# Changing a minibinder against a YbjN domain-containing protein

The target is a YbjN domain-containing protein from Pseudomonadota.

Target sequence: MRLPLLAAILFALAAPPSTAGDASVQARLDARGIRYEIDGDGDYKVVVSYKAEHRTQLVFVSGASESIQGLMVREVFSPAGKVGADAVAAKAMDLLAESRTLKIGAWEIAGDVLYYVIKLPDSVDATQLEAAIDIAAETADNKEIELSGAKDEL

Starting binder: QPSLPDGVWDRLKAYLQEQADALPDAGDVDVNFIPPPGDPTPAELSDAIKRVREEDLRRRRQQQ

This is the structural model for those sequences.
């Protein structure tokens, strides 16, 4: 079975729009052997597994960086869970206060979902990006445990 | 206010854990697990979580 080389070239020219995010992010993740999926917006999805604890955590790495007064910023964030609409205001002040104790990120509430968000200079190397992913995952997962435990105790 | 549809969180966590349990030694889990026909995929579930954040940001910028 032979496929003509010309047909392969024509298919490549008609390739669907790329949403591959940012090659510099892919290079850093690949250098650490981190598996990821790229979503339709070009953002990276990484899942961290805690085998001993029988838990998983989803982390997003933005496929786009933002320039803010010449600083290139990339977000790494992890959802920690749903916060009931009635409880959002009651939790917000405590989460803001807790964010003061968290070294490289902060809690954000968007709608009824709680996220841990790290805003990095995009110049971080592959080891530092991996560390940010691990920190975001662990911080969000610990909060998810806390939120689930408080619910179970009631 | 944007809101995450009921069940999305729990279904995603269950799918991710099933994939992690199936892997012999990997620390990472592939979000490509394909659920039965008719169910949302792990990609759709994870996209929904991100969409809440994007929609909230859009709403706040419109109020400025």
């Amino acid at each position: 079975m032979r496929l003509p080389l010309l047909a392969a070239i024509l298919f490549a020219l008609a390739a669907p729009p790329s949403t591959a995010g940012d090659a510099s992010v892919q290079a850093r993740l690949d250098a650490r052997g981190i598996r990821y999926e790229i979503d339709g917006d070009g953002d990276y999805k990484v899942v961290v597994s805690y085998k001993a604890e029988h838990r998983t955590q989803l982390v997003f790495v933005s496929g786009a960086s933002e320039s803010i007064q010449g600083l290139m910023v990339r977000e790494v964030f992890s959802p920690a869970g749903k916060v009931g609409a009635d409880a959002v205001a009651a939790k917000a002040m405590d989460l803001l206060a807790e964010s003061r104790t968290l070294k490289i990120g902060a809690w954000e509430i968007a709608g009824d979902v709680l996220y841990y968000v790290i805003k990095l200079p995009d110049s971080v190397d592959a080891t530092q990006l991996e560390a940010a992913i691990d920190i975001a995952a662990e911080t969000a997962d610990n909060k998810e445990i806390e939120l689930s435990g408080a619910k179970d105790e009631l | 206010q944007p809101s995450l549809p009921d069940g999305v969180w729990d279904r995603l966590k269950a799918y991710l854990q099933e994939q992690a349990d199936a892997l012999p030694d990997a620390g990472d889990v592939d979000v490509n697990f394909i659920p039965p026909p008719g169910d949302p995929t792990p990609a759709e579930l994870s996209d929904a979580i991100k969409r809440v954040r994007e929609e909230d940001l859009r709403r706040r910028r419109q109020q400025q």

All structures and binding outcomes here come from computation, and none has been measured in an experiment.

## Step 1: P5K/K50M

Q: Binder Pro5 grazes target Lys82, while binder Lys50 forms salt bridges with target Asp39, Asp41 and Asp43 and rests on Phe60 and Phe77. What does P5K/K50M do?

A: It is predicted to bind far worse, with no reliable pose. Methionine keeps a long, greasy chain but has no charge to offer the aspartates, which is a likely cause. The starting binder remains the parent sequence, the best design so far and the basis for the next change.

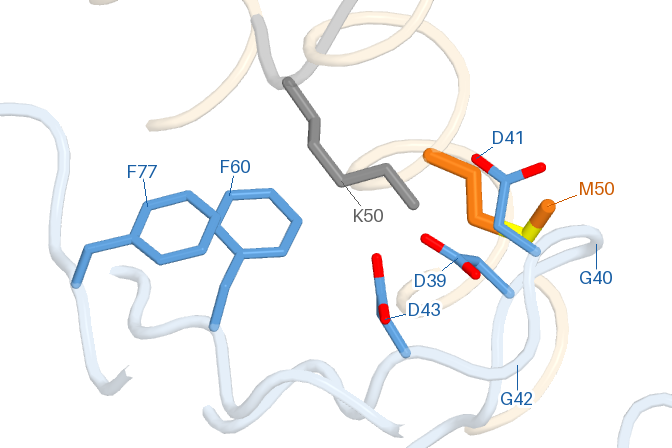
K50M overlaid on the parent's pose, with the old side chain gray, the new one orange and target residues blue, including Asp39, Asp41, Asp43, Phe60 and Phe77. The close-ups each come from a single predicted structure, whose polar contacts are dashed; the text follows the consensus of the predictions, so the two can differ.

## Step 2: L23Q/V31Y

Q: Binder Leu23 makes a backbone hydrogen bond to target Lys51, and binder Val31 lightly contacts target Glu37, Lys45 and Val47. How does L23Q/V31Y fare?

A: It ranks far lower, and its placement is uncertain. Tyrosine may be too bulky here, although the loss of leucine could also matter.

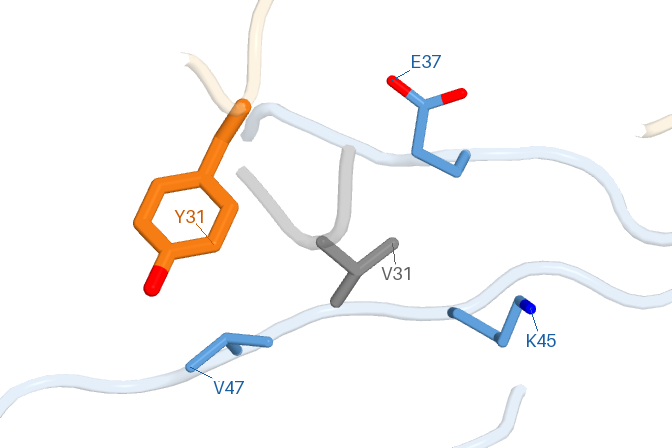
V31Y overlaid on the parent's pose, with target Glu37, Lys45 and Val47.

## Step 3: K13R/D30E/A43K

Q: Binder Lys13 hydrogen-bonds to target Gln57 and the Thr56 backbone and pairs with Glu144. Binder Asp30 has no stable partner, and Ala43 grazes target Lys45. What follows from K13R/D30E/A43K?

A: The ranking is about the same, so the parent sequence stays. In a shifted pose, binder Arg13 keeps the old partners and adds a salt bridge to target Asp141, but approaches Arg55. Binder Glu30 reaches target Ile34, Arg35 and Val46, yet lies near Glu130 and Asp134. New attractions and repulsions may cancel.

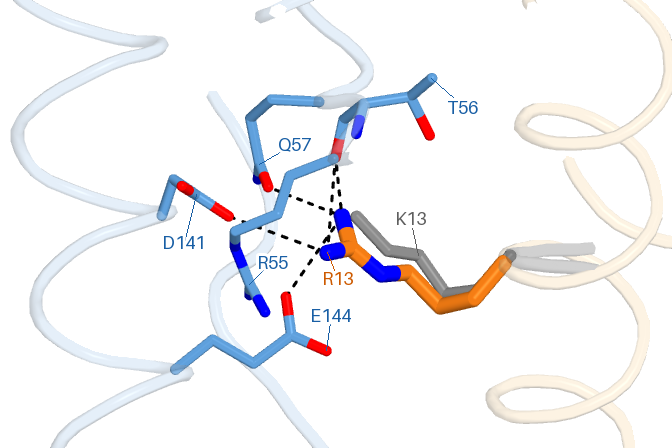
K13R with target Arg55, Thr56, Gln57, Asp141 and Glu144.

## Step 4: V31N/I49D/R53E

Q: In the binder's second helix, Ile49 rests on target Pro79, while Arg53 forms salt bridges with target Glu75 and Glu108 and lies against Phe77, Ala110 and Tyr115. What happens when V31N/I49D/R53E changes both, along with the lightly engaged Val31?

A: The calculation strongly disfavors it and finds no convincing complex. Burying an aspartate and placing a glutamate among acids are both plausible causes.

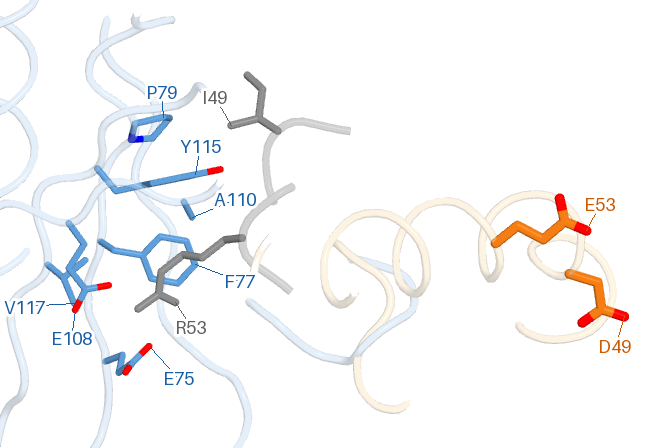
R53E and I49D overlaid on the parent's pose, with target Glu75, Phe77, Pro79, Glu108 and Tyr115.

## Step 5: D47N/R53F

Q: Binder Asp47 pairs with target Lys45 but sits near Asp39, and binder Arg53 meets both acidic and aromatic target residues. How does D47N/R53F compare?

A: Affinity is expected to fall sharply, and no dependable pose emerges. Phenylalanine might suit the aromatic neighbors, but it cannot replace the salt bridges.

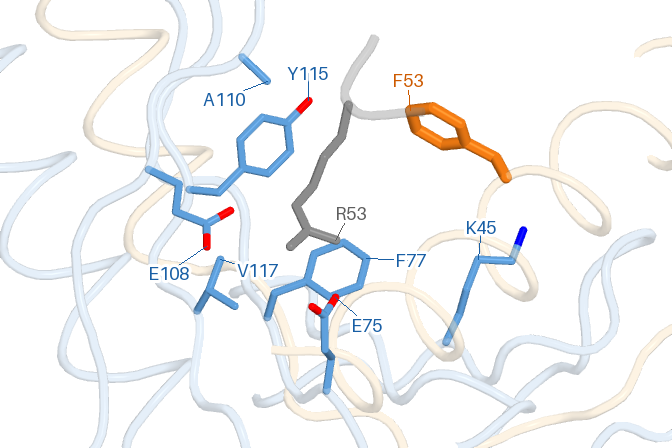
R53F overlaid on the parent's pose, with target Glu75, Phe77, Glu108 and Tyr115.

## Step 6: L16S/R53K

Q: Leu16, in the binder's first helix, sits against target Val47 and Thr56, while binder Arg53 pairs with the target glutamates. What does L16S/R53K do?

A: This variant ranks far lower and cannot be placed reliably. Lysine keeps the charge but lacks arginine's reach and flat hydrogen-bonding group, while serine gives up nonpolar bulk. Either could be responsible.

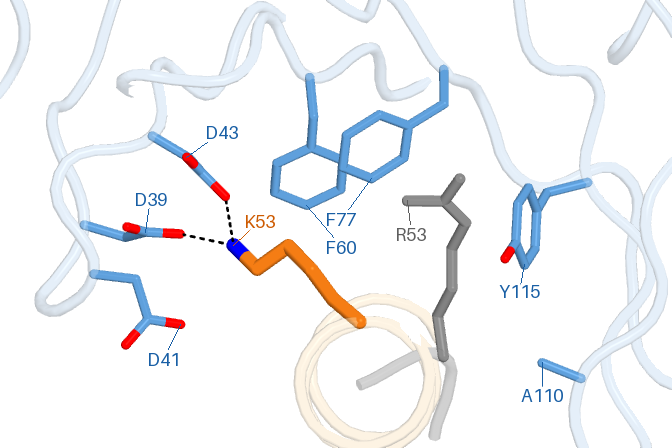
R53K with target Asp39, Asp41, Asp43, Phe60, Phe77 and Tyr115.

## Step 7: L23W/R53M

Q: Binder Leu23 contacts target Lys51 through its backbone, and binder Arg53 lies across target Phe77 and Tyr115 beside the glutamates. Where does L23W/R53M rank?

A: It ranks far lower, with an unresolved binding mode. Methionine mimics only arginine's nonpolar stem, so the missing charge is a suspect, as is the large tryptophan in the loop.

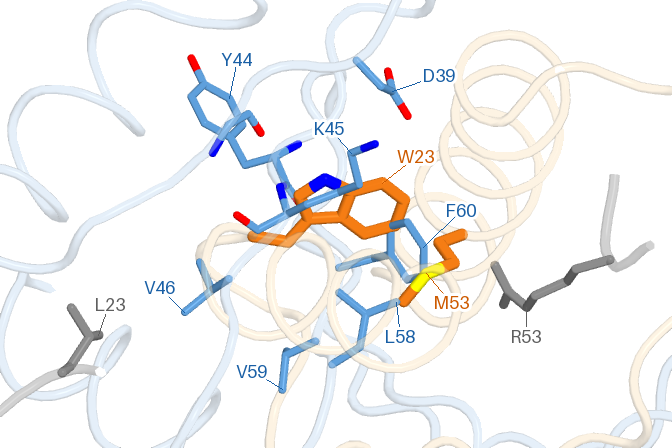
R53M and L23W overlaid on the parent's pose, with target Glu37, Asp39, Lys45, Leu58 and Phe60.

## Step 8: P2K/R53I

Q: Binder Pro2 rests on target Gly111, and binder Arg53 links target Glu75 and Glu108. What is the effect of P2K/R53I?

A: It is computed to be highly unfavorable, leaving no trustworthy pose. Every replacement of Arg53 so far fares badly, which suggests that arginine matters, although each comes with other changes.

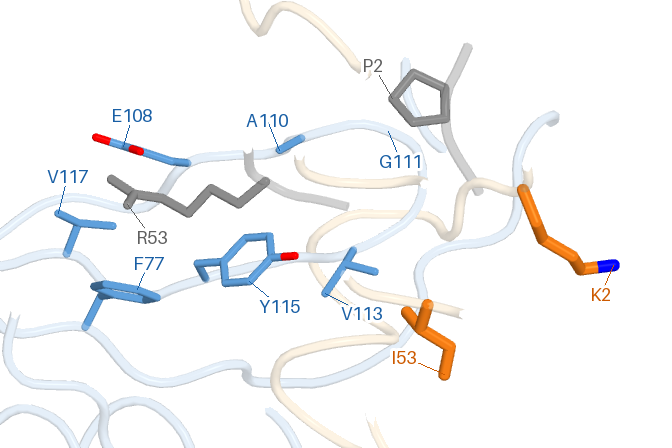
R53I and P2K overlaid on the parent's pose, with target Phe77, Glu108, Gly111 and Tyr115.

## Step 9: V29W/K50A

Q: Binder Val29 touches target Val47, and binder Lys50 faces the target's aspartate cluster. How does V29W/K50A fare?

A: Much worse binding is predicted, and the complex is poorly defined. As in step 1, the aspartates lose their lysine, a likely cost, though tryptophan may also crowd the interface.

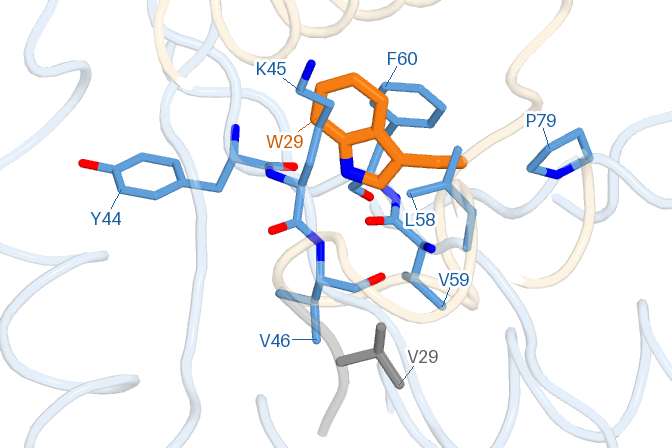
V29W overlaid on the parent's pose, with target Tyr44, Lys45, Leu58, Phe60 and Pro79.

## Step 10: L16I/A26L

Q: Binder Leu16 lies against target Val47 and Thr56, whereas binder Ala26, in a loop, has no lasting contact. What comes of L16I/A26L?

A: It ranks lower. Ile16 keeps the same partners and Leu26 finds none, but the pose shifts and binder Asp47 loses its salt bridge to target Lys45. Isoleucine branches close to the backbone and may fit this helix less well.

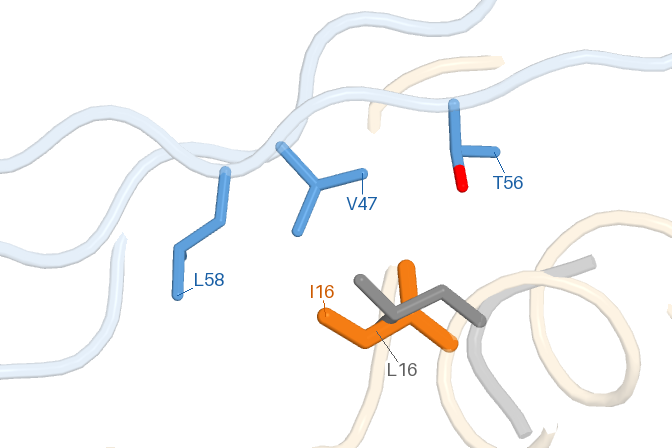
L16I with target Val47, Thr56 and Leu58.

## Step 11: L16I/D56S

Q: Binder Asp56 leans on target Ala110, and binder Leu16 on target Val47 and Thr56. What does L16I/D56S do?

A: It is strongly disfavored by the calculation, which settles on no clear pose. The milder result with L16I in step 10 points toward D56S or the combination, though the modest contact of Asp56 does not explain so large a drop.

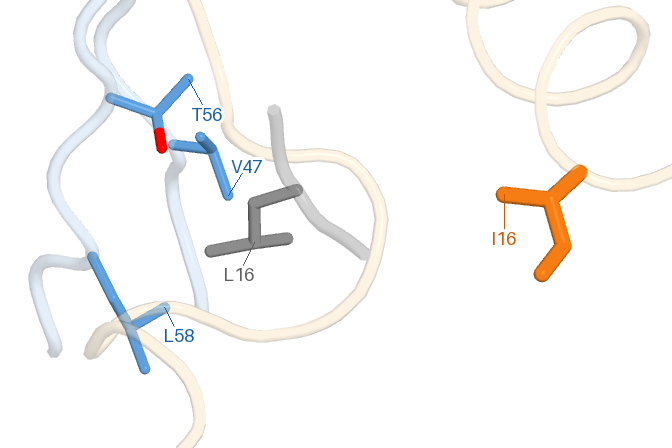
L16I overlaid on the parent's pose, with target Val47, Thr56 and Leu58.

## Step 12: L23D/P37S/S46T

Q: The backbone of binder Leu23 bonds to target Lys51, binder Pro37 has no regular partner, and binder Ser46 hydrogen-bonds to target Lys45. How does L23D/P37S/S46T compare?

A: It is predicted to bind better and becomes the parent sequence. Thr46 keeps the hydrogen bond and also nestles against target Lys45 and Leu58. Binder Asp23 only grazes target Lys51, and Ser37 stays unengaged. Threonine's extra methyl group may outweigh polar contacts lost elsewhere, but its effect is not isolated.

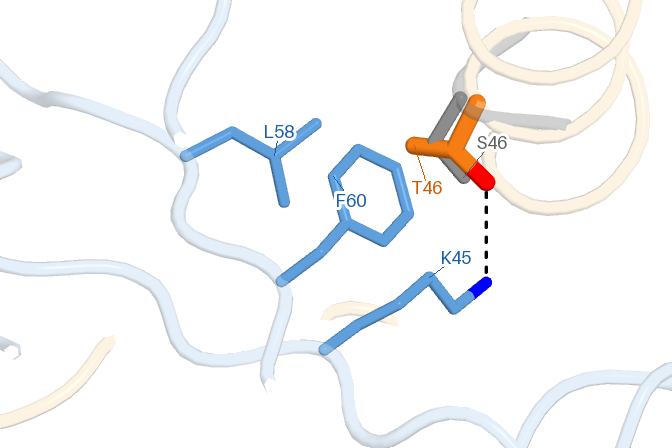
S46T with target Lys45, Leu58 and Phe60.

## Step 13: G38N/A43N

Q: Binder Gly38 makes no consistent contact, and binder Ala43 just reaches target Lys45. What follows from G38N/A43N?

A: The pair ranks higher and is carried forward. Asn43 hydrogen-bonds to target Lys45, while Asn38 remains free. Elsewhere, binder Asp25 pairs with target Arg35, and the backbones of binder Gly27 and Asp30 bond to target Lys51. Both the new amide contact and a better-seated loop may contribute.

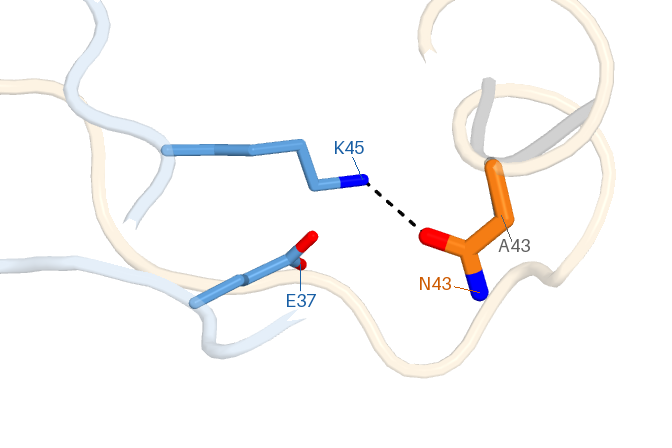
A43N with target Glu37 and Lys45.

## Step 14: Q1A/V52F

Q: Binder Gln1 brushes target Gly111, and binder Val52 sits against target Val113. How does Q1A/V52F fare?

A: It is expected to reduce affinity greatly, and no credible pose remains. Since Gln1 is hardly engaged, the likelier cause is a phenylalanine too large for valine's space.

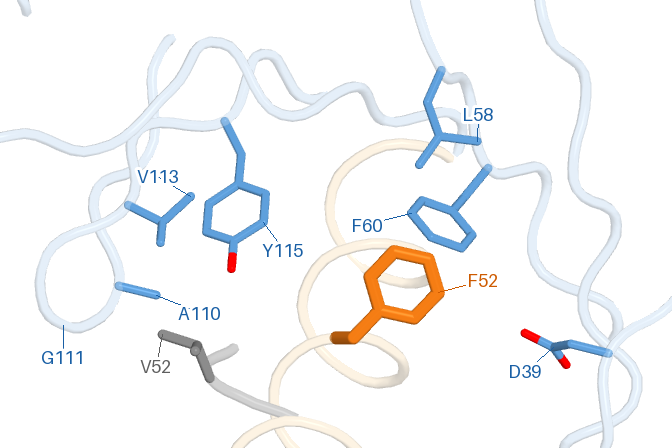
V52F overlaid on the parent's pose, with target Ala110, Gly111, Val113 and Tyr115.

## Step 15: L4E/L16M

Q: Binder Leu4 lies against target Lys82 and Val113, with backbone bonds to Lys82 and Asp112. Binder Leu16 covers target Val47 and Thr56. What does L4E/L16M do?

A: The variant ranks far lower. Neither new residue holds a contact, and binder Pro2 and Lys13 let go of target Gly111 and Gln57, respectively. A charge at position 4 may unseat the binder's N-terminal segment, and flexible methionine may anchor the helix less well.

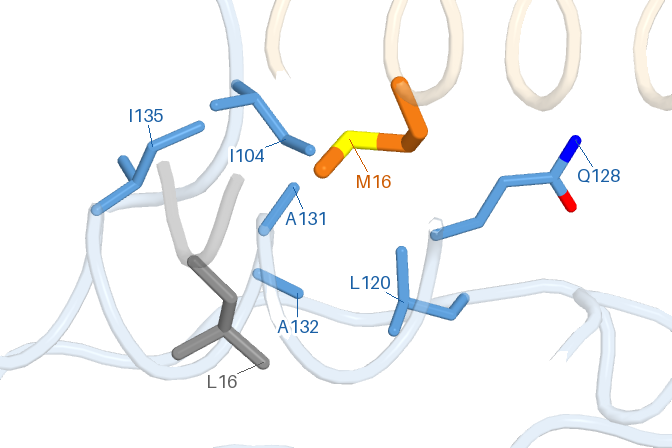
L16M with the parent laid onto the variant's pose, showing target Ile104, Leu120, Gln128 and Ile135.

## Step 16: L12F/P35E/N43D

Q: On the binder, Leu12 grazes target Leu58, Pro35 rests on target Arg35, and Asn43 bonds to target Lys45. What comes of L12F/P35E/N43D?

A: It is computed to be unfavorable. Phe12 gains contact with target Leu58 and Pro79, but Glu35 disengages, and binder Asp43 pairs with target Lys45 while lying near the like-charged Glu37. The pose shifts, and binder Trp9 loses target Glu144. These costs apparently exceed the gains.

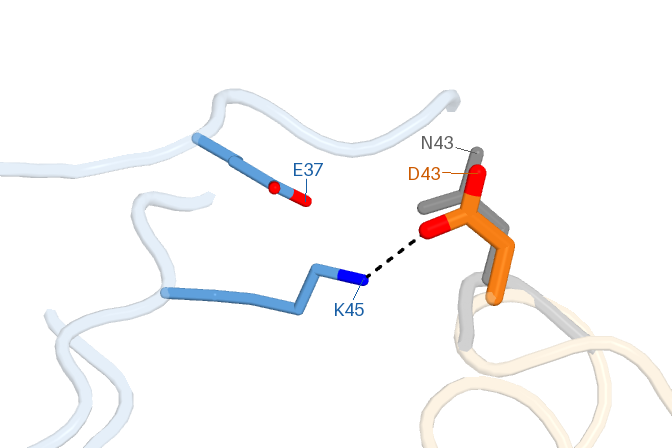
N43D with target Glu37 and Lys45.

## Step 17: Q17R/T46S

Q: Binder Gln17 hydrogen-bonds to target His54 and the Arg55 backbone. Binder Thr46 bonds to target Lys45 and touches Leu58 and Phe60. How does Q17R/T46S compare?

A: It is predicted to bind worse. Arg17 still touches His54 but loses the hydrogen bonds, while Ser46 keeps its bond but loses the nonpolar contacts. This fits the role suggested for threonine's methyl group in step 12, though Arg17 may share the blame.

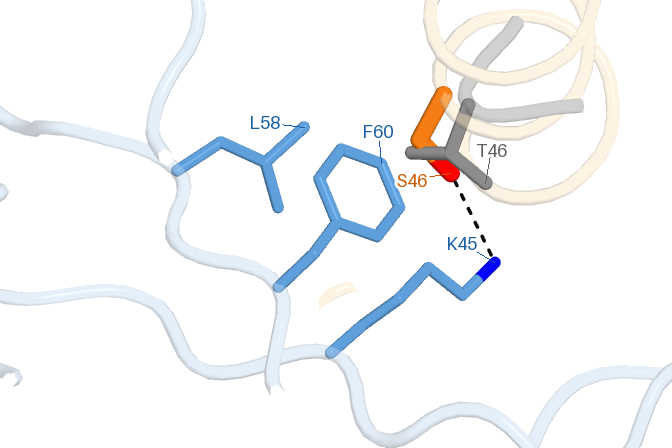
T46S with target Lys45, Leu58 and Phe60.

## Step 18: S3R/P42F

Q: Binder Ser3 hydrogen-bonds to target Asp112, and Pro42, early in the binder's second helix, skims target Lys45. What is the effect of S3R/P42F?

A: The calculation favors it, and both changes enter the parent sequence. Phe42 spreads over target Glu37, Lys45 and Val47. Binder Arg3 rests on target Asp112, although close to the positive Lys82. The ring's added coverage plausibly helps, but the two effects cannot be separated.

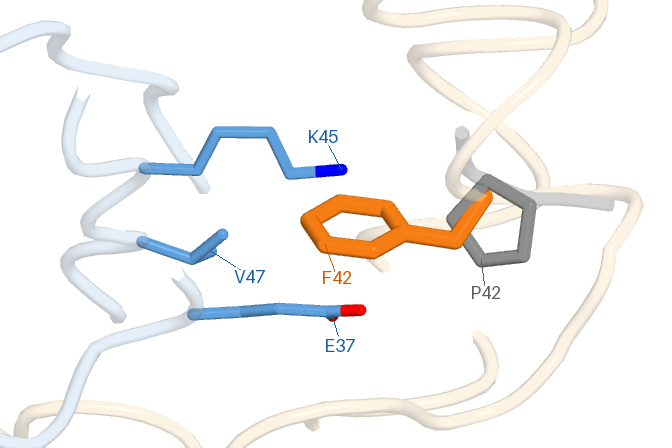
P42F with target Glu37, Lys45 and Val47.

## Step 19: A26I/I49E

Q: Binder Ala26 now touches target Lys51, and binder Ile49 sits among target Phe60, Pro79 and Tyr115. What does A26I/I49E do?

A: It ranks far lower, without a well-defined complex. As in step 4, putting an acid in this nonpolar site is probably costly.

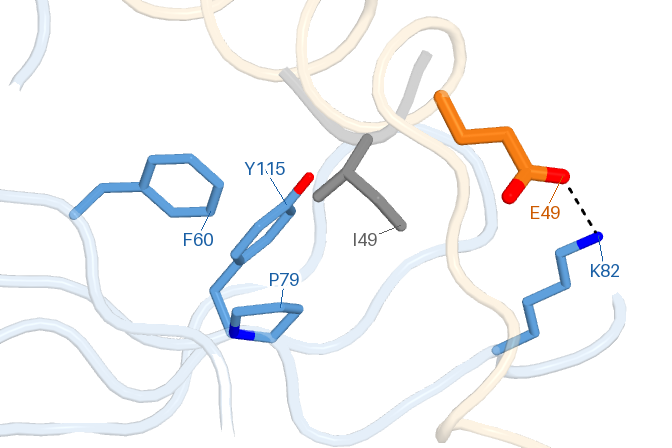
I49E overlaid on the parent's pose, with target Phe60, Pro79, Lys82 and Tyr115.

## What the predictions favor

The best design comes from step 18. It carries S3R/L23D/P37S/G38N/P42F/A43N/S46T and is predicted to bind far better than the starting binder, with a confidently modelled interface.

Final binder: QPRLPDGVWDRLKAYLQEQADADPDAGDVDVNFIPPSNDPTFNELTDAIKRVREEDLRRRRQQQ

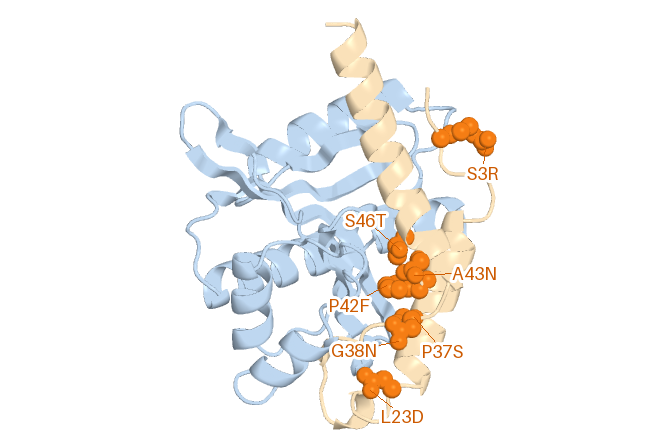
The final complex, with the target pale blue, the binder pale orange and side chains that differ from the start as orange spheres.

Because the changes come in groups, preferences at single positions are inferences. On the binder's second helix, the predictions favor Lys50 facing target Asp39, Asp41 and Asp43, and Arg53 facing target Glu75 and Glu108, supported by the binder's nonpolar Ile49 and compact Val52. Around target Lys45, they favor uncharged binder residues: an aromatic ring at 42, an amide at 43 and threonine at 46.

Elsewhere on the binder, the favored designs keep leucines at 4 and 16, Trp9 against target Pro79, a positive side chain at 13 for target Glu144, and hydrogen-bonding Gln17. In the final model, binder residues 30, 32 and 34 also pair backbone to backbone with target Lys51, Ser49 and Val47.

The predictions argue against removing the charge at binder position 50, replacing Arg53 or Leu16, adding bulk at 52, or putting acids at 4 and 49.